# Design review: a minibinder against Eubacterium RecX

The target is regulatory protein RecX from Eubacterium.

Target sequence: MNEKETKDLEDFLSNPNESFETFKKKFEIDDELEPFHVYASEVIARKRAKAKEEGKNYRFYNSNQIFIRANIKERYGYKLLERKDQLGNKRDIVFRIAYAAGFSVQEVNRALKCAGFSPLYIKDKRDAFLYYCFKTRINSFDVDDLDEKLIENGFAPLDTVGKDM

Starting binder: MTEEEIRERRRALRNFAKRGFDIAKATLEDVVEMYAEIVLDNNPNMTVEEARAKAFRHRGMLAELQAEQKAARQ

Computed backbone of the complex, before any changes:
Amino acid sequence: MNEKETKDLEDFLSNPNESFETFKKKFEIDDELEPFHVYASEVIARKRAKAKEEGKNYRFYNSNQIFIRANIKERYGYKLLERKDQLGNKRDIVFRIAYAAGFSVQEVNRALKCAGFSPLYIKDKRDAFLYYCFKTRINSFDVDDLDEKLIENGFAPLDTVGKDM
Amino acid sequence: MTEEEIRERRRALRNFAKRGFDIAKATLEDVVEMYAEIVLDNNPNMTVEEARAKAFRHRGMLAELQAEQKAARQ
């Protein structure tokens, strides 16, 4: 939730005539964030559908192509997108999927929250660099290119999952 | 060779390997076509024509990479 939405929430709560149930509906407050696998799959499906509707390269969003670009074995990739709690404590795997699948920074940050991780923090130098890479990628969505940029700029490449990479 | 050219060569070889495509056993025409498919698969905003044009521009590079891989198998 951004600062503007927080302010809007505060203004709404100052109104004594509003119920909590009305408040929840109006601001789309969930009792629980959706699981990472649900959110990530919904974003990918939405992007694929939009690309197809616009006559663009919708096959870019096919799961197998995403896994190739993310350097994730297909079996493990499908588990990450179809099953709850397959990600573990691997924050950087969110970045692999999100980068390869063309997520915006807003979508990356929500994916991180759905997985129980902190969003990108621009005062952390590595997170700021990742933010920059997500904003400026135009011609390559291959995670190998992201890892090269990280290393060239003095940062650790994205973590792997051993056999799953 | 410029830094960008070195990166493009490394990227090409890596992408062929990731897809199980053996450039040493293919014709150059097949290598160029597979490179165009890779370029297209890696960019949601690129048309088939743009991907093919890029592959054609890199034909010389692809031929050199193919020759290097064939020589390594001798």

All structures and outcomes here are computed predictions, not measurements.

## 1. L40F, D41E, N42Y, P44Q

The starting binder is the first reference, the design each mutant is built on and compared with. Its L40, D41 and N42, on helix 2, touch target N57, Q65 and R69, while loop residue P44 rests on target F60 and F141. This mutant is predicted to lose much of its affinity. It has no reliable bound model, so the cause is unclear.

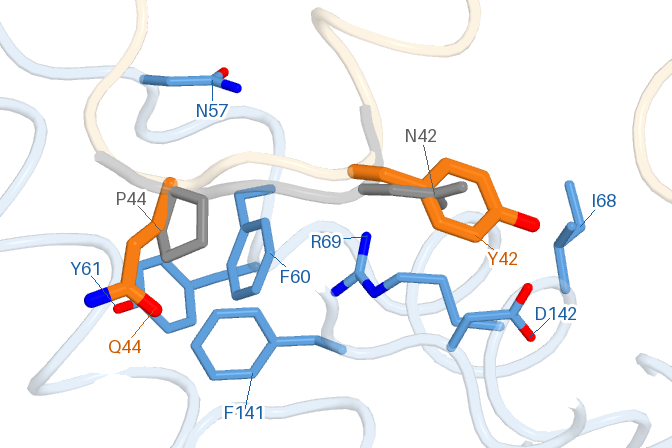
N42Y and P44Q near target F60, R69 and F141, with old side chains gray, new ones orange and target residues blue. Each close-up shows one of several predicted models, with close polar atoms joined by dashes; the text counts only contacts that most of the models share.

## 2. R11L, L40M, N43D, P44N

Binder R11, on helix 1, pairs with target D145. L40 and N43 hydrogen-bond through their backbones to target N57, and P44 meets the target's aromatic rings. Swapped into the reference, these replacements impair predicted binding. N44 keeps the aromatic contacts and adds hydrogen bonds to target N57 and Y61, but L11 disengages and M40 retains only its backbone bond. The losses may outweigh the gains.

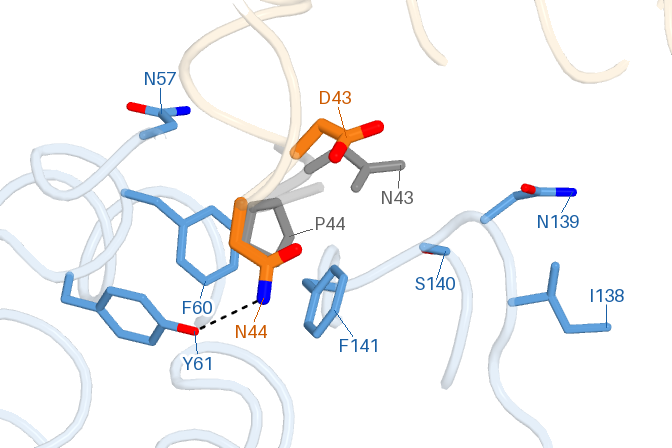
P44N and N43D near target N57, F60, Y61 and F141.

## 3. L40V

Binder L40 both leans against target N57 and bonds to it. Predicted affinity following L40V turns out about unchanged, and the reference stays. Valine loses the packing but keeps the backbone bond, suggesting that leucine's extra reach adds little.

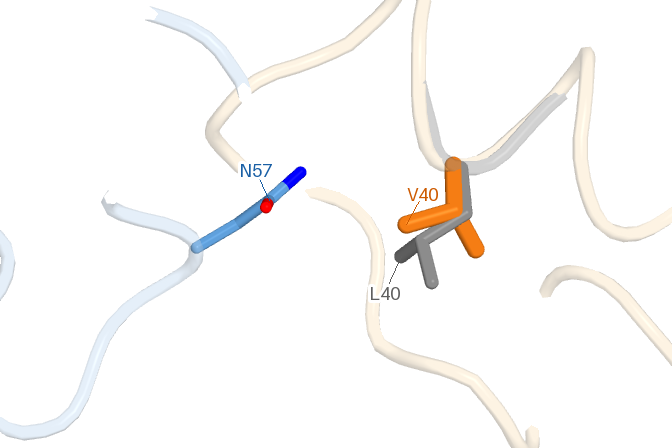
L40V beside target N57.

## 4. R10A, R11L, R14H, R19I

Binder R10, R11 and R14 form salt bridges across the target's acidic patch of D144, D145 and E148, while R19 lies against target I68. With these replacements in place, the binder is predicted to underperform the reference badly. No dependable pose emerges, plausibly because helix 1 sheds so much complementary charge.

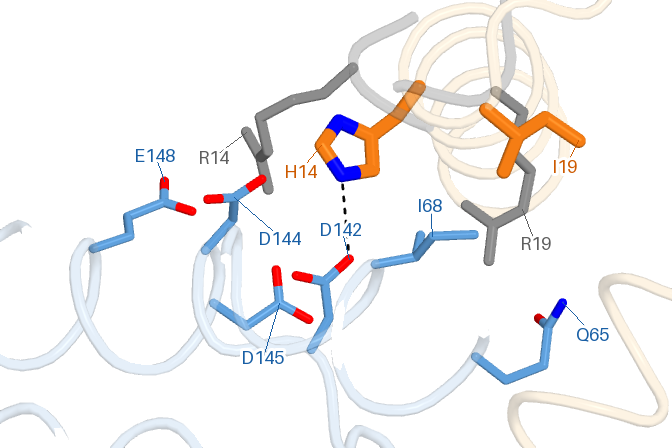
R14H and R19I near target I68, D144, D145 and E148.

## 5. R11K

Binder R11 rests against target D145 in a salt bridge. The computed effect of R11K is roughly neutral for binding, and it is not kept. Lysine preserves the bridge, so arginine's particular shape seems unnecessary.

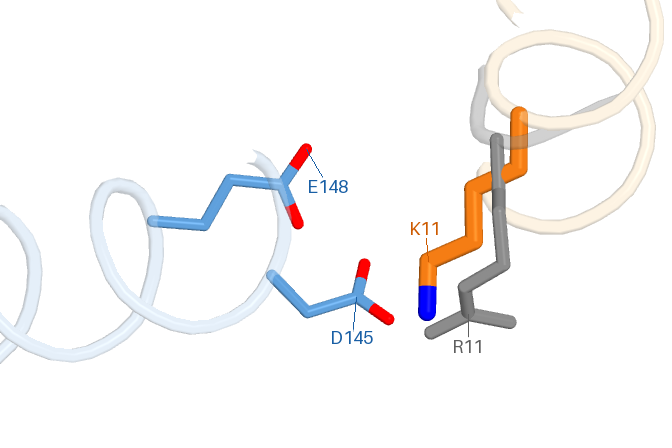
R11K beside target D145 and E148.

## 6. R11A, N43E, N45Y, M46L

Binder R11 pairs with target D145. In the loop, N43 bonds to target N57, M46 grazes it, and N45 has no stable partner. I read the prediction as a large loss for binding. Y45 gains packing against target F141, but A11 and L46 disengage and E43 only brushes target N139. Losing the salt bridge and loop bond together may be responsible.

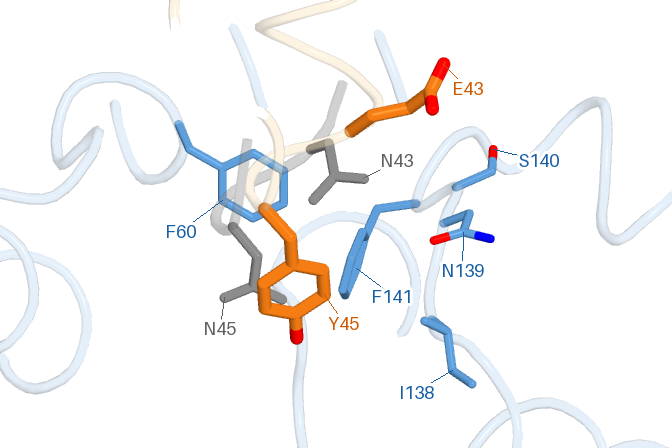
N43E and N45Y near target N139 and F141.

## 7. R7Q, R19Y, N42D, M46Y

Binder R7 pairs with target E152, R19 and N42 lie against target I68 and R69, and M46 skims target N57. This mutant is expected to lose affinity. Both tyrosines preserve the old contacts, but the salt bridges from binder positions 7 and 11 disappear. D42 also sits near target D142, where the like charges probably repel.

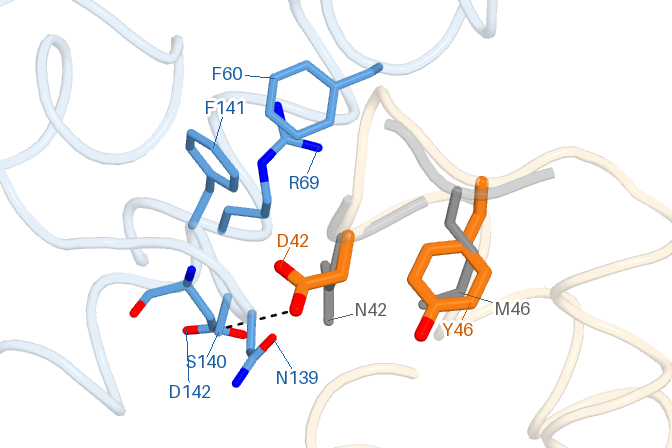
N42D and M46Y with target R69, F141 and D142.

## 8. K18L, R19E, L40N, N42Q

Binder K18, on helix 1, bridges target D142 and D144 and hydrogen-bonds to target N71 and the I68 backbone. R19, L40 and N42 touch target I68, N57 and R69. Introduced into the reference, the replacements severely impair predicted binding. The binder cannot be placed reliably. Leucine cannot reproduce lysine's polar network, a likely but unisolated cause.

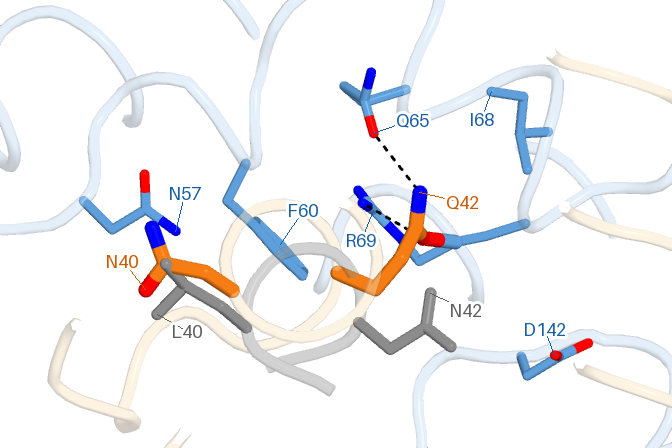
N42Q and L40N near target N57, Q65 and R69.

## 9. E8R, R14A, R19H, N42E

Binder E8 has no lasting contact, R14 engages the acidic patch, and R19 and N42 meet target I68 and R69. Computed affinity following these replacements comes out far lower. The pose is uncertain, but an arginine at position 8 apparently cannot offset the other changes.

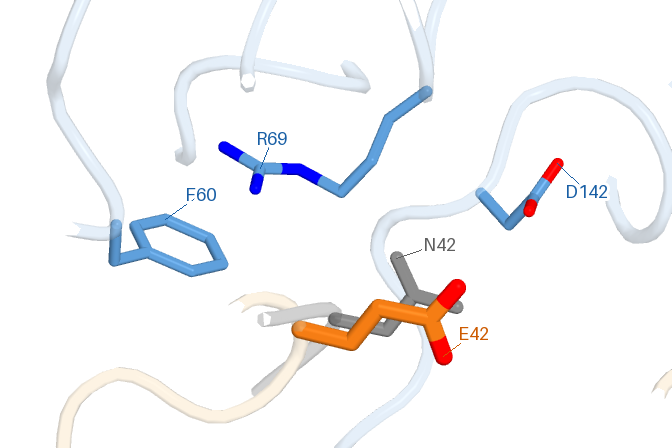
N42E near target F60, R69 and D142.

## 10. R14D, K18W, R19I, N42E

Binder R14 and K18 share target D144, while R19 and N42 contact target I68 and R69. So modified, the binder falls far below the reference in predicted binding. Again there is no trustworthy pose. Removing positive charges and adding carboxylates probably sets the binder against this acidic surface.

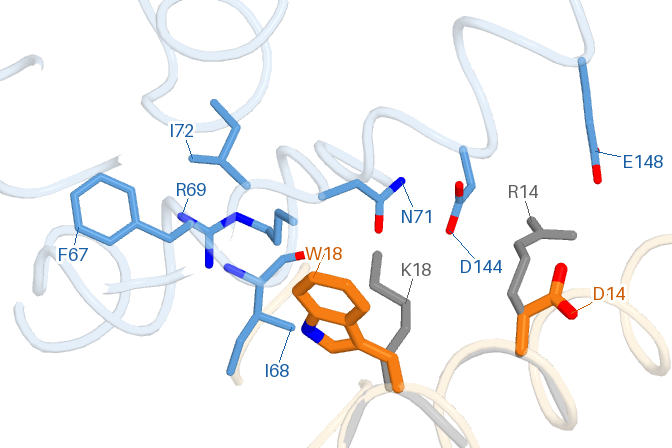
K18W and R14D, laid onto the reference pose, near target I68, N71, D144 and E148.

## 11. M46A

Binder M46 sits in the loop, only just reaching target N57. The predicted effect of M46A is favorable for binding, and this mutant becomes the reference. Alanine's contact is equally marginal, and binder L40 stops packing against target N57. The contacts do not explain the gain.

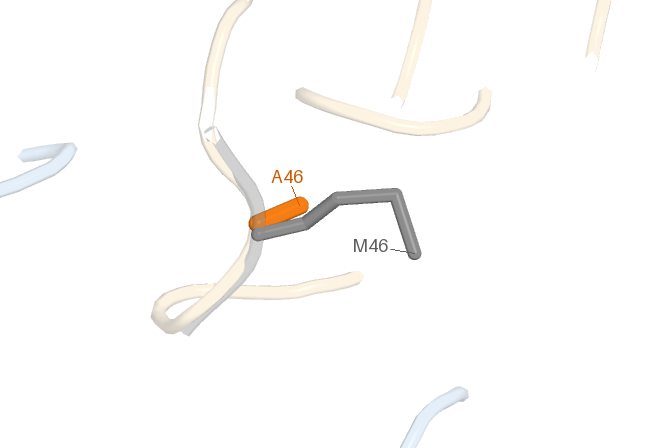
M46A, with no target residue close enough to draw.

## 12. I6K, M34K, I38V, E68D

Binder I6 (helix 1), M34 and I38 (helix 2) and E68 (helix 3) make no sustained target contact. To my eye, the prediction is a gain for binding, and all four replacements carry forward. The new residues do not engage the target either. A more positive net charge might suit the acidic site, but that is conjecture.

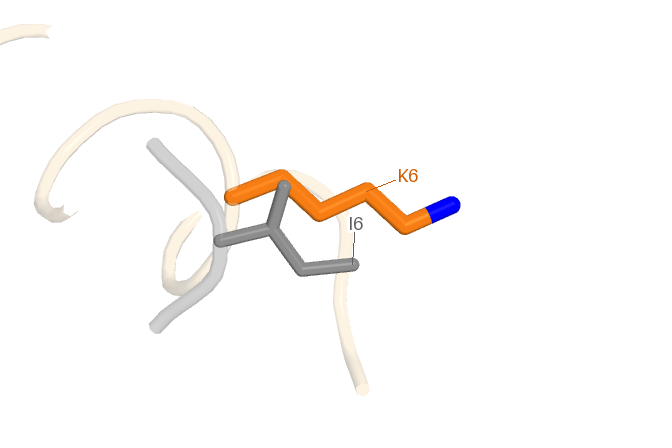
I6K, with no target residue near enough to show.

## 13. R14E, R19H, D41G, N42R

Binder R14 now bridges target D145 and E148. R19, D41 and N42 lie against target I68, Q65 and R69, and N42 also shares a backbone bond with target F141. This mutant is predicted to lose affinity sharply. R42 gains a salt bridge to target D142, but E14 disengages, binder R7 and R10 lose their bridges, and K18 loses its bond to the target I68 backbone. Charge reversal at position 14 may loosen helix 1's hold.

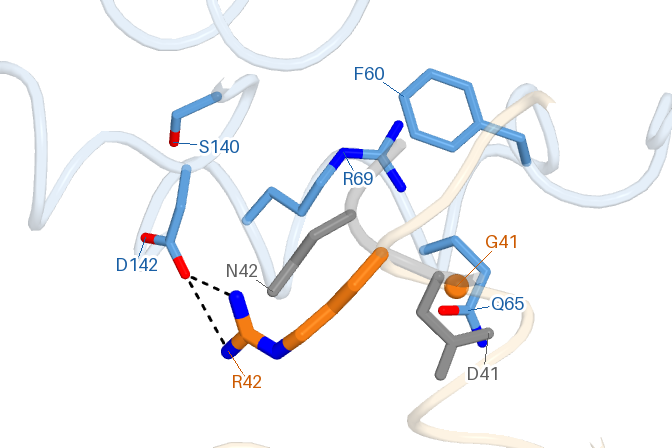
N42R and D41G near target Q65, R69 and D142.

## 14. R7Y, R10E, R14L, N42D

The three binder arginines pair with target E152, E148 and D145, while N42 touches target R69 and F141. Placed in the reference, the replacements greatly weaken modelled binding. Y7 hydrogen-bonds to target D145 and L14 still covers target D144, but E10 finds no partner and D42 approaches target D142. Packing seems a poor substitute for matched charges.

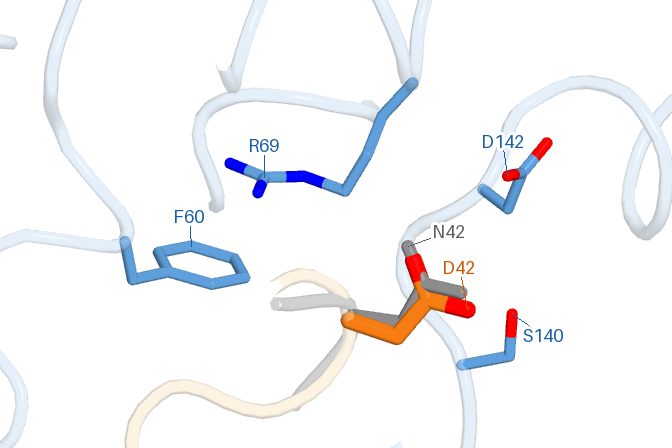
N42D beside target R69 and D142.

## 15. R7K, R11Q, R14Y, L40F

Binder R7, R11 and R14 form salt bridges with target acids, and L40 bonds to target N57. Predicted affinity after these replacements is far lower. Q11 hydrogen-bonds to target D145, Y14 does so to target N71 and D144, and F40 adds packing. However, K7 makes only glancing contact, and binder N42 and N43 lose their hold on target F141 and N139. Neutral hydrogen bonds apparently cannot cover the combined losses.

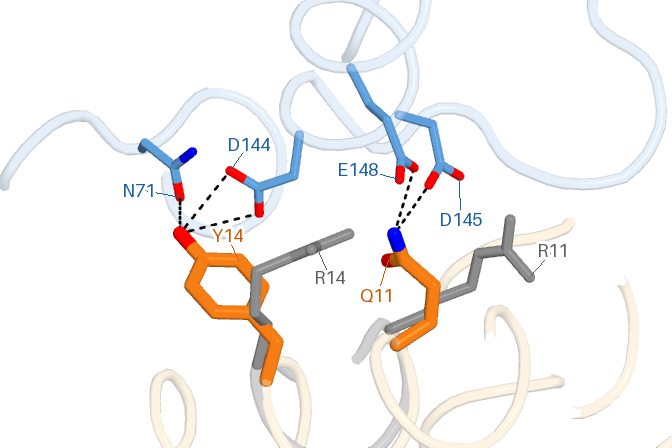
R14Y and R11Q near target N71, D144, D145 and E148.

## 16. R11Q

Binder R11, paired with target D145, is replaced alone here. With R11Q in place, the binder roughly matches the reference in predicted binding, and arginine stays. Glutamine only skims target D145 and E148, so this bridge looks dispensable by itself. The loss in mutant 15 probably depends on its other replacements.

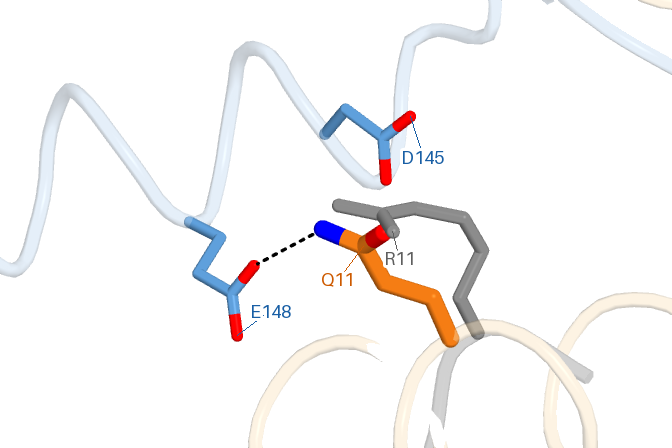
R11Q beside target D145 and E148.

## 17. R7D, R14W, N42D, N43G

Binder R7 and R14 pair with target acids, N42 meets target R69 and F141, and N43 rests on target N139. The computed effect is strongly unfavorable for binding. W14 lies against target D144, but the bridges from binder positions 7, 10 and 14 vanish. A new bridge from binder D41 to target R69 and new backbone bonds to target N57 seem insufficient compensation.

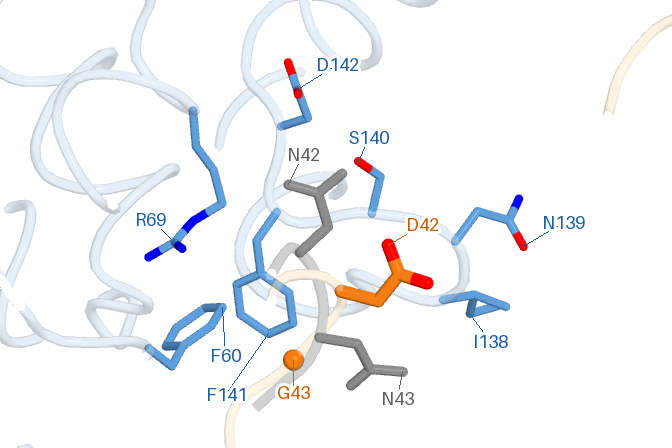
N42D and N43G near target F60, R69, N139 and F141.

## 18. E8F, D41E, H58L, Q69E

Binder D41 leans on target Q65 and bonds through its backbone to target R69. E8, like H58 and Q69 on helix 3, has no stable target partner. As I see it, this is a predicted gain for binding, and all four replacements join the reference. E41 keeps the same contacts, and the other three remain unengaged. Elsewhere, binder R11 gains a bridge to target E148 and L40 again packs against target N57. The benefit may be indirect, and no single replacement can be credited.

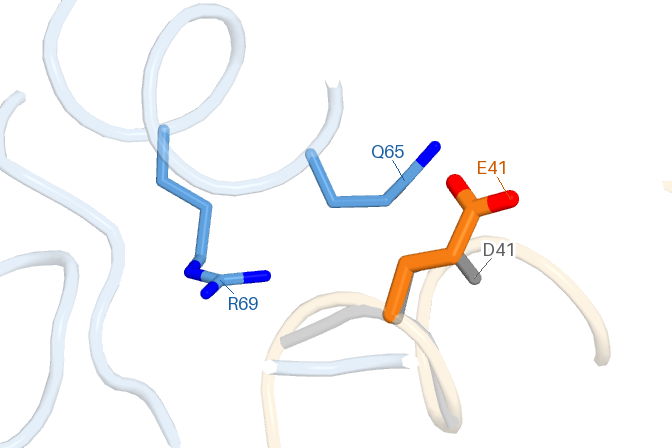
D41E beside target Q65 and R69.

## 19. R10Q, R11L, N43Q, N45E

Binder R10 and R11 both bridge target E148, with R11 also reaching target D145. N43 contacts target N57 and N139, and N45 grazes target I138. This mutant is expected to lose a great deal of affinity. Q10 hydrogen-bonds to target E148, E45 pairs with target K56, and binder R7 and R14 gain bridges. Yet L11 scarcely makes contact, L40 loses its packing and N42 its backbone bond. The new pairings may be worth less than the contacts they displace.

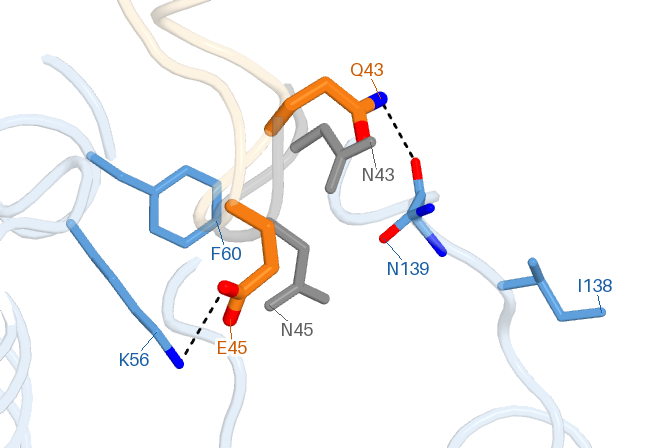
N43Q and N45E near target K56, I138 and N139.

## The final design

The best design is mutant 18, which combines I6K, E8F, M34K, I38V, D41E, M46A, H58L, E68D and Q69E. It is predicted to bind far better than the start, with a confidently modelled interface.

Final sequence: MTEEEKRFRRRALRNFAKRGFDIAKATLEDVVEKYAEVVLENNPNATVEEARAKAFRLRGMLAELQADEKAARQ

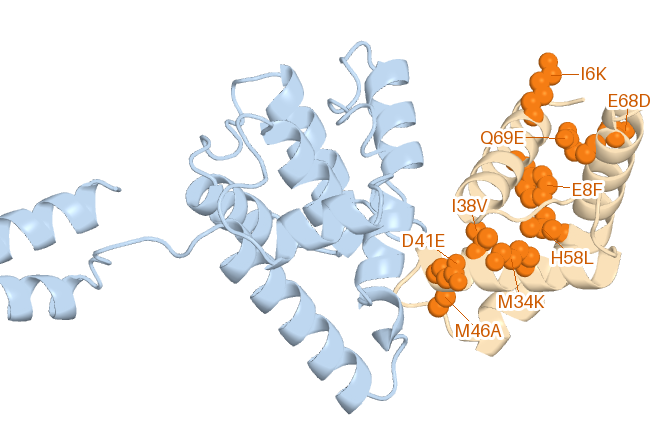
The final complex, with the target pale blue, the binder pale orange and side chains that differ from the start as orange spheres.

## What RecX wants from a binder

The predictions favor positive side chains along helix 1. Binder R10, R11 and R14 face target D144, D145 and E148, while K18 ties together target I68, N71, D142 and D144. Every mutant replacing R14 or K18 fares far worse, although neither is replaced alone. Position 11 tolerates lysine or glutamine. Binder R19 supplies packing against target I68, a contact that tyrosine and histidine also make, though only in poorer mutants.

Binder positions 40 to 44 rely on backbone bonds and packing. The favored arrangement has leucine (or valine) at 40 beside target N57, glutamate at 41 against target Q65, asparagines at 42 and 43, and proline at 44 on target F60 and F141.

The predictions argue against stripping several positive charges from helix 1, putting acids opposite the acidic patch, or placing an acid at binder position 42 near target D142, though all this evidence comes from combined replacements. They favor keeping the contact chemistry intact and varying the residues around it, with M46A the only gain traced to a single replacement.